# Substitutions in a minibinder against a DUF4365 protein

A lone tryptophan, the only one in its chain, lay on a strand within the binding site of the target, a DUF4365 domain-containing protein from Planctomycetia. Beyond it, the site spread over helices, loops and the edge of a sheet.

Target sequence: MTELHKLDSKNSRAPKQLGDFGEGLVTYTLIRKGFEVACVDHVGADLIAQREHSKIAVSVKTRMFRQGSVESRGVVFEFSHLNKLEHFAQRFDLDPVLALAVCMADDGTIHLFIMRVADIRLKLKAVKHGYRFQFSKKHLPNTIALPFVDYSCWSNEQIGQGLFDESRATAQS

The binder was a 73-residue minibinder with three helices and a short strand.

Starting sequence: ETLKEIIEAILKEAEEEDKDDDDSKKYKIRPVGDDYYALQKGFENLANFLSDNNEFDVALSYLKLFAFFLKIN

Modelled complex:
């Protein structure tokens, strides 16, 4: 699996800024799904959220890929990371959830995958250190069709069509 | 159980633990009241990350995407 885990950079703050984007995107998404959200900054958990009868602890993982290689895009959700999230969640009677934000730098596309850790452990293929999750162009149609994966996507193709709408909107009351 | 009650439970347990662990004795818990502001801060952070890495064309692409979010909100 080839992942450009970070843009090659002398910038020591790069992982934090990218992670902060992912947290903002997930927060936005959860609020629009009806959740109340709080940032918690704990080992294993970044957010907690509550909706009606759903109480979740969310870990947000964010990745950026610079080259358009399609064959090897994926991540491994490591056992140690999932264990820490589950430990926090169990202490406070929350359902552990993982959110993965994938930014495609070449075309500006953003993919967001949200899934329960219980489903990760039950349904994804285990490898040496965790569970494999694939989102290459080859795998993406099957991955987004999985019933336990909550998928969202944003791309510049929508922006291209929307730009003229903003110009026209200024002409109305 | 409301989000406020969950937050209170977490903070109460943090106070009751006298022993340090790896992550700190203090939980920073910040409710988020505005989905649009959360998204705006996220895109600002992403644009800053890309600009710091001299990826200005990519940063512009993501700012255009954020402009789309402005239109639908």
């Amino acid at each position: 699996m080839t992942e450009l885990h970070k843009l090659d950079s002398k910038n020591s703050r790069a992982p934090k800024q990218l992670g902060d984007f992912g947290e903002g995107l997930v927060t936005y998404t959860l609020i629009r799904k009806g959740f109340e959200v709080a940032c918690v900054d704990h080992v294993g958990a970044d957010l907690i959220a509550q909706r009606e009868h759903s109480k979740i602890a969310v870990s947000v993982k964010t990745r950026m890929f610079r080259q358009g290689s399609v064959e090897s895009r994926g991540v491994v959700f490591e056992f140690s990371h999932l264990n820490k999230l589950e430990h926090f969640a169990q202490r406070f009677d929350l359902d552990p959830v993982l959110a993965l934000a994938v930014c495609m730098a070449d075309d500006g596309t953003i993919h967001l995958f949200i899934m329960r850790v219980a489903d990760i452990r039950l349904k994804l293929k285990a490898v040496k250190h965790g569970y494999r999750f694939q989102f290459s162009k080859k795998h993406l149609p099957n991955t987004i069709a999985l019933p336990f994966v909550d998928y969202s996507c944003w791309s510049n193709e929508q922006i291209g069509q929307g730009l003229f709408d903003e110009s026209r909107a200024t002409a109305q009351s | 159980e409301t989000l406020k009650e969950i937050i209170e439970a977490i903070l109460k347990e943090a106070e009751e633990e006298d022993k340090d662990d790896d992550d700190s004795k203090k939980y920073k818990i910040r409710p988020v009241g505005d989905d649009y502001y959360a998204l705006q801060k996220g895109f600002e952070n992403l644009a800053n990350f890309l600009s710091d890495n001299n990826e200005f064309d990519v940063a512009l692409s993501y700012l255009k995407l954020f402009a789309f979010f402005l239109k639908i909100n």

All structures and outcomes here were predicted by computation, and none was tested experimentally.

Initially, binder helix 1 lay against target I48, Q50 and F92, while the binder strand paired with target V37 and C39. Helix 2 ran along target Q17, F21 and Y28, and helix 3 covered target I110 and the tryptophan, W154. Every substitution was made in the binder, and each variant was compared with its parent, the best design up to that point.

## L3Y and L39F

Applied to the starting design, L3Y and L39F were predicted to disfavor binding strongly. In helix 1, binder L3 had nestled among target E36, V37, I48 and Q50, while L39 in helix 2 had rested on target L25 and Y28. The variant could not be placed reliably on the target, so its contacts were unknown. Either aromatic ring might have fitted poorly where a leucine had been, but this comparison could not separate them. Neither was kept.

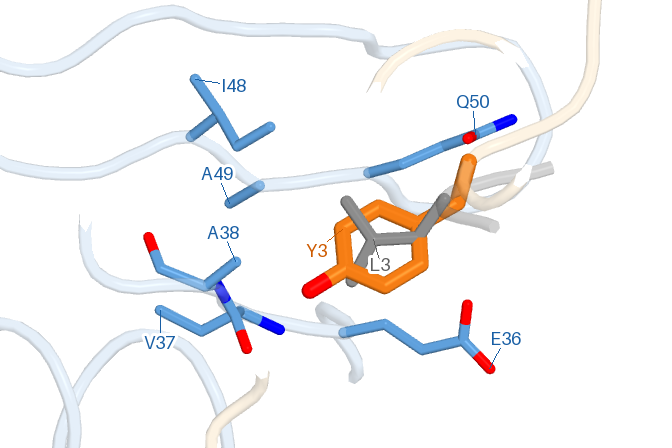
Binder L3Y beside target E36, V37, I48 and Q50, with the old side chain in gray, the new one in orange and target residues in blue. The close-ups each come from a single predicted structure, whose polar contacts are dashed; the text counts only contacts that most of the models share.

## N48E

According to the prediction, N48E likely had no effect on binding. Asparagine and glutamate alike only grazed target Q17 from helix 2, so the added charge probably had little to interact with. The parent was retained.

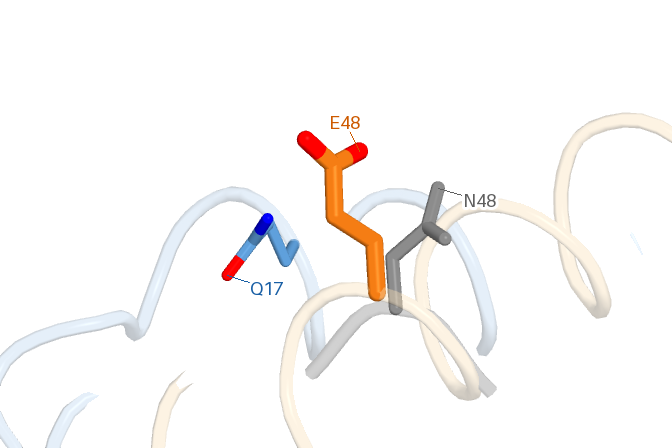
Binder N48E near target Q17.

## L3Y

In the modelled complex, L3Y alone was an affinity-reducing change. The leucine had fitted against target E36, V37, I48 and Q50, whereas the tyrosine variant had no dependable binding arrangement. One possible reason was the cost of burying a hydroxyl group without a good hydrogen-bond partner. The loss was smaller than for the double substitution, suggesting that L39F had added harm there. L3 stayed.

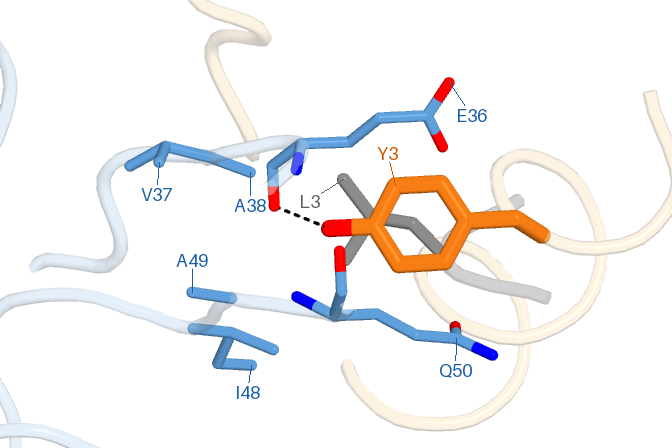
Binder L3Y among target E36, V37, A38, I48, A49 and Q50.

## T2V and Y62E

Introduced together, T2V and Y62E were computed to disfavor binding. Binder T2 had only brushed target Q50. In contrast, Y62 in helix 3 had lain against target M64, G108 and I110 and hydrogen-bonded to the backbone of M104 and T109.

The variant's placement was uncertain. Y62E seemed the likelier cause, since glutamate lacks both the ring and the hydrogen-bond donor of tyrosine, although neither substitution was tried alone. Both were discarded.

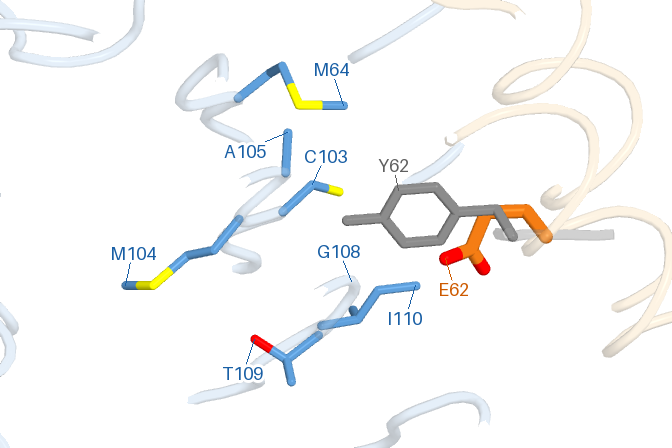
Binder Y62E beside target M64, M104, G108, T109 and I110.

## I10T

Judging by the model, I10T likely diminished binding. In helix 1, isoleucine had presented a hydrocarbon surface to target F92. Threonine is smaller and partly polar, and probably suited that ring less well, though no trustworthy complex emerged to confirm this. The parent kept I10.

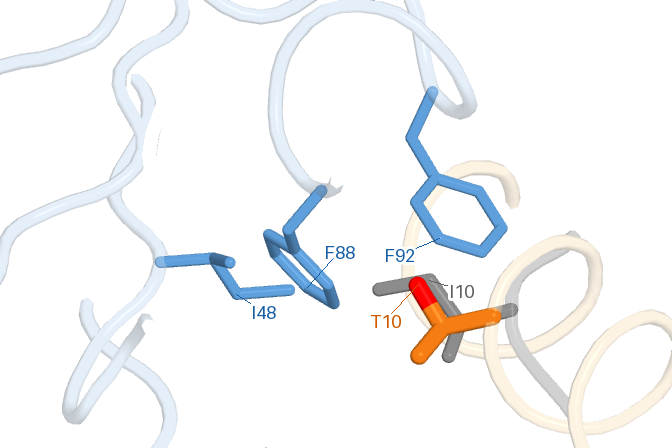
Binder I10T near target I48, F88 and F92.

## N45A

For the binder in complex with the target, N45A was predicted to enhance affinity. The asparagine had touched target D20, while alanine lay against both Q17 and D20. Elsewhere, binder S61 gained a backbone hydrogen bond to target N156.

Alanine favors a helical backbone much more than asparagine does, and its small methyl group may have let helix 2 settle closer to the target helix. This variant became the parent.

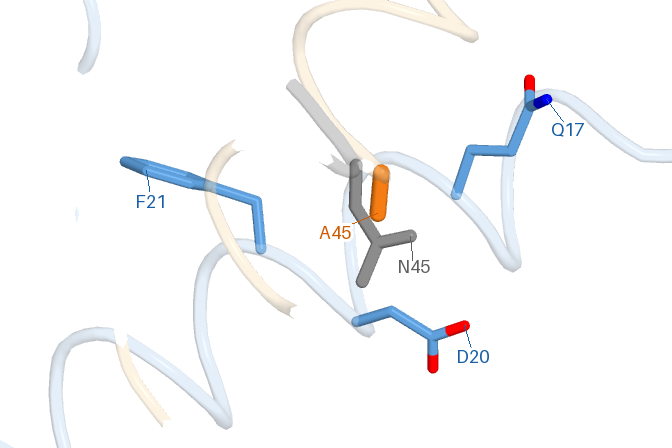
Binder N45A facing target Q17, D20 and F21.

## F49T

Applied to the new parent, F49T strongly disfavored predicted binding. From helix 2, the phenylalanine had spanned target D8, A14, Q17, L18 and M64, of which threonine reached only A14 and Q17. Binder Y62 also lost its hydrogen bond to the backbone of target T109. A large side chain was apparently needed to reach the nonpolar L18 and M64, and the substitution was dropped.

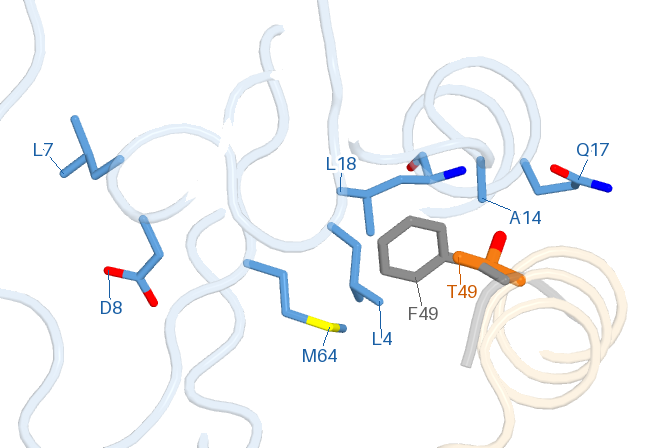
Binder F49T among target D8, A14, Q17, L18 and M64.

## L50F

The computation indicated that L50F likely weakened binding. Binder L50, in helix 2, had contacted target M64. Phenylalanine kept that contact and added target A105, but binder Y62 lost its hydrogen bond to the backbone of target M104. The larger ring may have nudged the tyrosine aside, costing more than the extra packing returned. Leucine was retained.

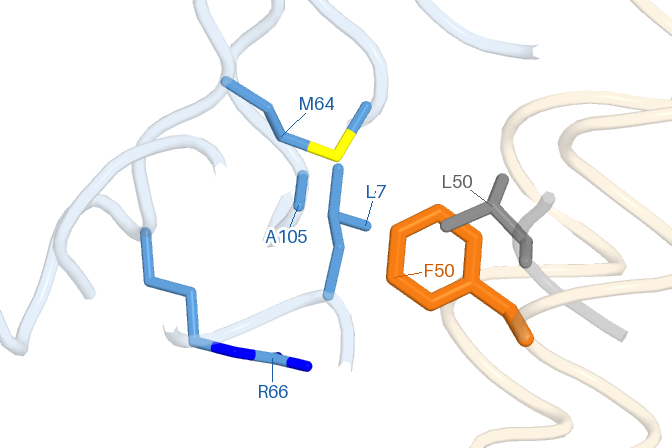
Binder L50F near target L7, M64, R66 and A105.

## Y27V and F49Y

In the computed complex, Y27V with F49Y was an affinity-enhancing change. Binder Y27, in a loop, had leaned on target H42 and hydrogen-bonded to H42 and R91, whereas valine made a nonpolar contact with target V43. At binder position 49, tyrosine preserved the ring's contacts with target A14, Q17 and L18, lost M64, and formed a hydrogen bond to D8.

In addition, binder S24 gained a backbone hydrogen bond to target H42, and binder V32 reached target I31. A reseated loop, the new hydroxyl or both could have accounted for the gain. The two substitutions were carried forward together with N45A.

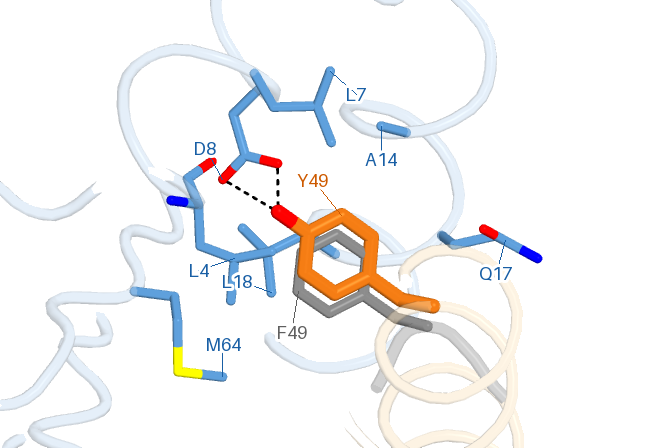
Binder F49Y among target D8, A14, Q17, L18 and M64.

## F68N

Made in that parent, F68N was predicted to favor binding. In helix 3, phenylalanine had rested against target N156 and I159, and asparagine instead hydrogen-bonded to N156. Binder L39 and F43 now reached target W154, and Y49 met target M64, although the salt bridge from binder D35 to target R32 disappeared.

An amide is a natural partner for another amide, and removing the bulky ring may also have let the helices sit more snugly around the tryptophan. The variant became the parent.

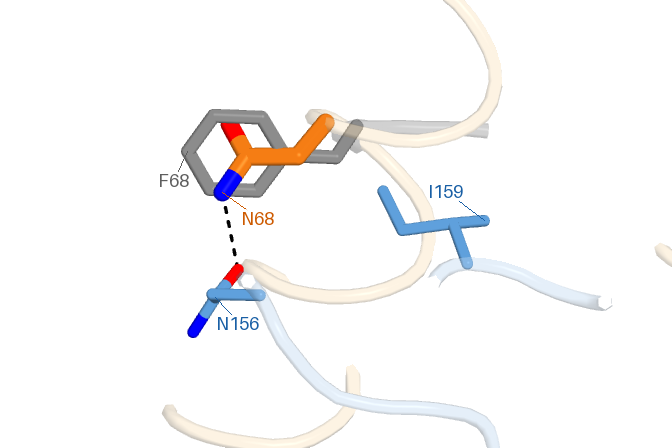
Binder F68N beside target N156 and I159.

## R30Y

By the model's account, R30Y likely left binding unchanged. On the binder strand, tyrosine gave up the arginine's salt bridge with target D41 but preserved the main-chain hydrogen bond with target C39. Strand pairing uses backbone atoms, which may explain why so different a side chain was tolerated. It was not adopted.

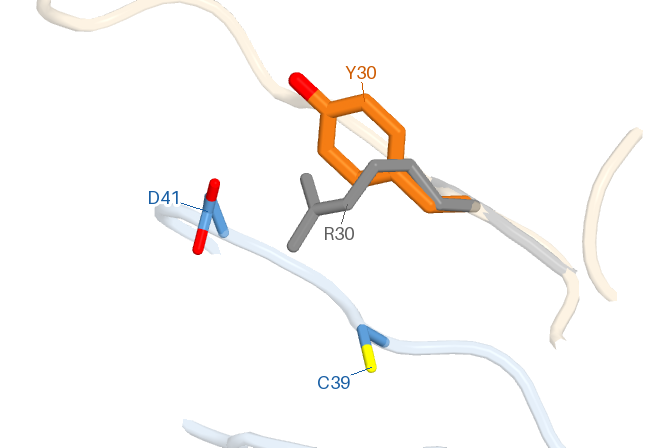
Binder R30Y near target C39 and D41.

## L3F and P31Q

For the modelled complex, L3F with P31Q was affinity-neutral. Phenylalanine retained the leucine's contacts with target E36, V37, I48, A49 and Q50 and added A38. On the strand, binder P31 had scarcely met target V37 and A38, while glutamine hydrogen-bonded to E36.

Losses may have offset these gains: binder I6 no longer packed against target Q50, nor V32 against target V37, and R30 lost its salt bridge with target D41. Tolerance of phenylalanine hinted that the hydroxyl had been the difficulty in L3Y, though P31Q could have masked a cost. The parent stood.

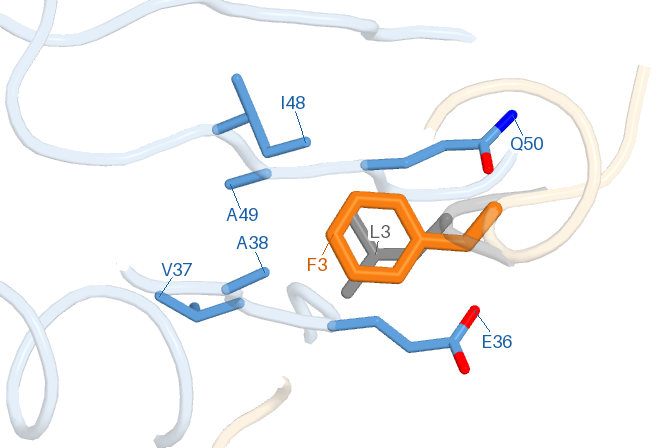
Binder L3F among target E36, V37, A38, I48, A49 and Q50.

## Q40S

Applied to the parent, Q40S was predicted to be binding-neutral. Although the position lay in helix 2, neither glutamine nor serine made lasting contact with the target, so there was presumably little to gain or lose. Q40 remained.

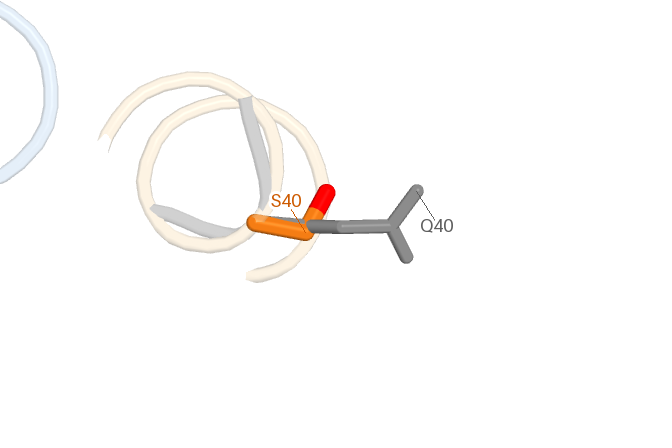
Binder Q40S, with no target residue close enough to be drawn.

## E1L

According to the computation, E1L likely diminished binding. The binder's terminal glutamate had formed a salt bridge with target K55, whereas leucine only skimmed Q50 and K55. Farther away, binder L39 and F43 lost contact with target W154, while S61 gained a backbone hydrogen bond to target N156. The missing charge pair was a plausible cause, but the local contacts did not explain the distant shifts. E1 was kept.

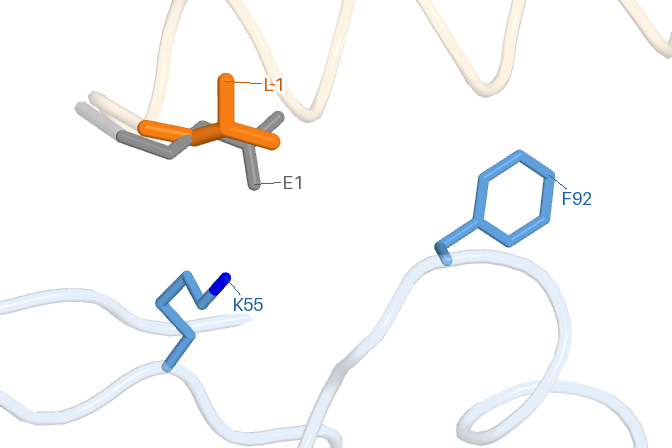
Binder E1L near target K55 and F92.

## N73Q

In the predicted complex, N73Q was an affinity-neutral change. The parent's C-terminal asparagine had no persistent partner, and the longer glutamine came only into glancing contact with target Y28, probably too little to matter. The parent was unchanged.

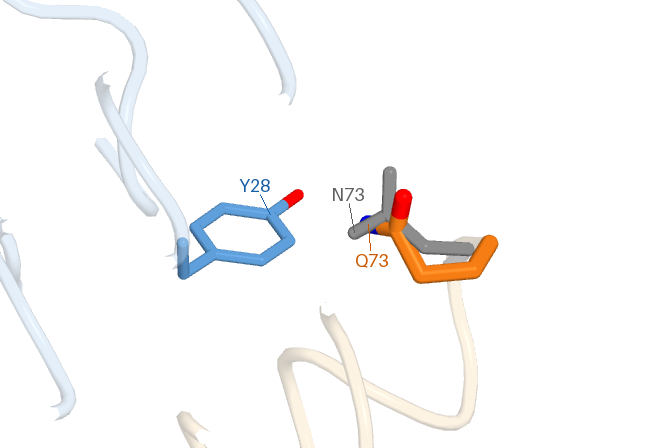
Binder N73Q near target Y28.

## K28R

Placed in the parent, K28R was computed to be neutral for binding. Both residues joined the binder strand to target D41 through a main-chain hydrogen bond, and arginine added packing and a salt bridge with that aspartate. Such a bridge may barely repay the cost of shedding water and immobilizing a flexible side chain. Lysine stayed.

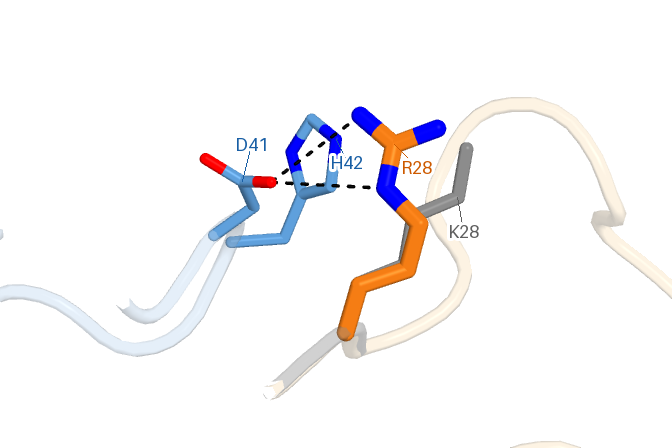
Binder K28R beside target D41 and H42.

## V27S and R30M

The model suggested that V27S with R30M likely diminished binding greatly. Binder V27 had rested on target V43, but serine found no stable partner. Methionine at position 30 maintained the backbone pairing with target C39 and lost the salt bridge with D41.

Because R30Y had lost the same bridge without penalty, suspicion fell on the loss of nonpolar contact at position 27. An effect of methionine, or of the combination, could not be excluded. Neither substitution was kept.

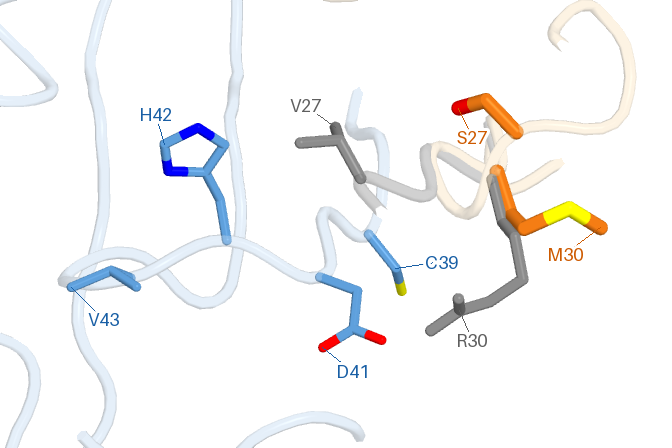
Binder V27S and R30M alongside target C39, D41, H42 and V43.

## The resulting design

The best design overall carried Y27V, N45A, F49Y and F68N. It was predicted to bind far better than the starting design, and its interface was modelled with confidence.

Final sequence: ETLKEIIEAILKEAEEEDKDDDDSKKVKIRPVGDDYYALQKGFEALANYLSDNNEFDVALSYLKLFANFLKIN

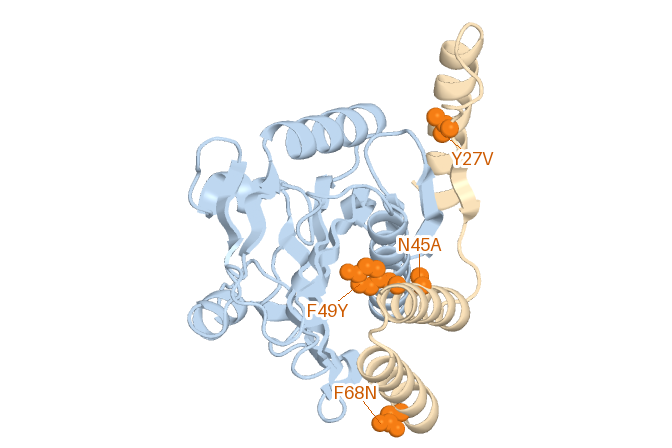
The whole final complex, with the target in pale blue, the binder in pale orange and the side chains that differ from the start as orange spheres.

## What the target wanted from a binder

The predictions favored a broad nonpolar face on helices 2 and 3, with binder L39, F43, L46, L65 and F69 together covering target F21, Y28, I110 and W154. Position 49 did best with an aromatic ring over target A14, Q17, L18 and M64. Its tyrosine hydrogen-bonded to target R66 in the final complex rather than D8, so that partner was less certain than the packing. Binder Y62 combined packing with hydrogen bonds to the backbone of target M104 and T109, and losing either bond accompanied weaker predicted binding. Smaller residues were preferred at positions 45 and 68: alanine against target Q17 and D20, and asparagine paired with target N156.

Around helix 1, the predictions favored glutamate at position 1 opposite target K55, leucine or perhaps phenylalanine at 3, and isoleucine at 10 against target F88 and F92. The binder strand appeared to rely on backbone pairing with target V37, C39 and D41, with V27 meeting target V43 just before it. Adding or removing a salt bridge to target D41 made little difference by itself, as did the substitutions at binder positions 40, 48 and 73.

The predictions argued against leucine at binder position 1, tyrosine at 3, threonine at 10 or 49, and phenylalanine at 50. Phenylalanine at 39, glutamate at 62 and serine at 27 also looked unfavorable, although each was examined only alongside another substitution.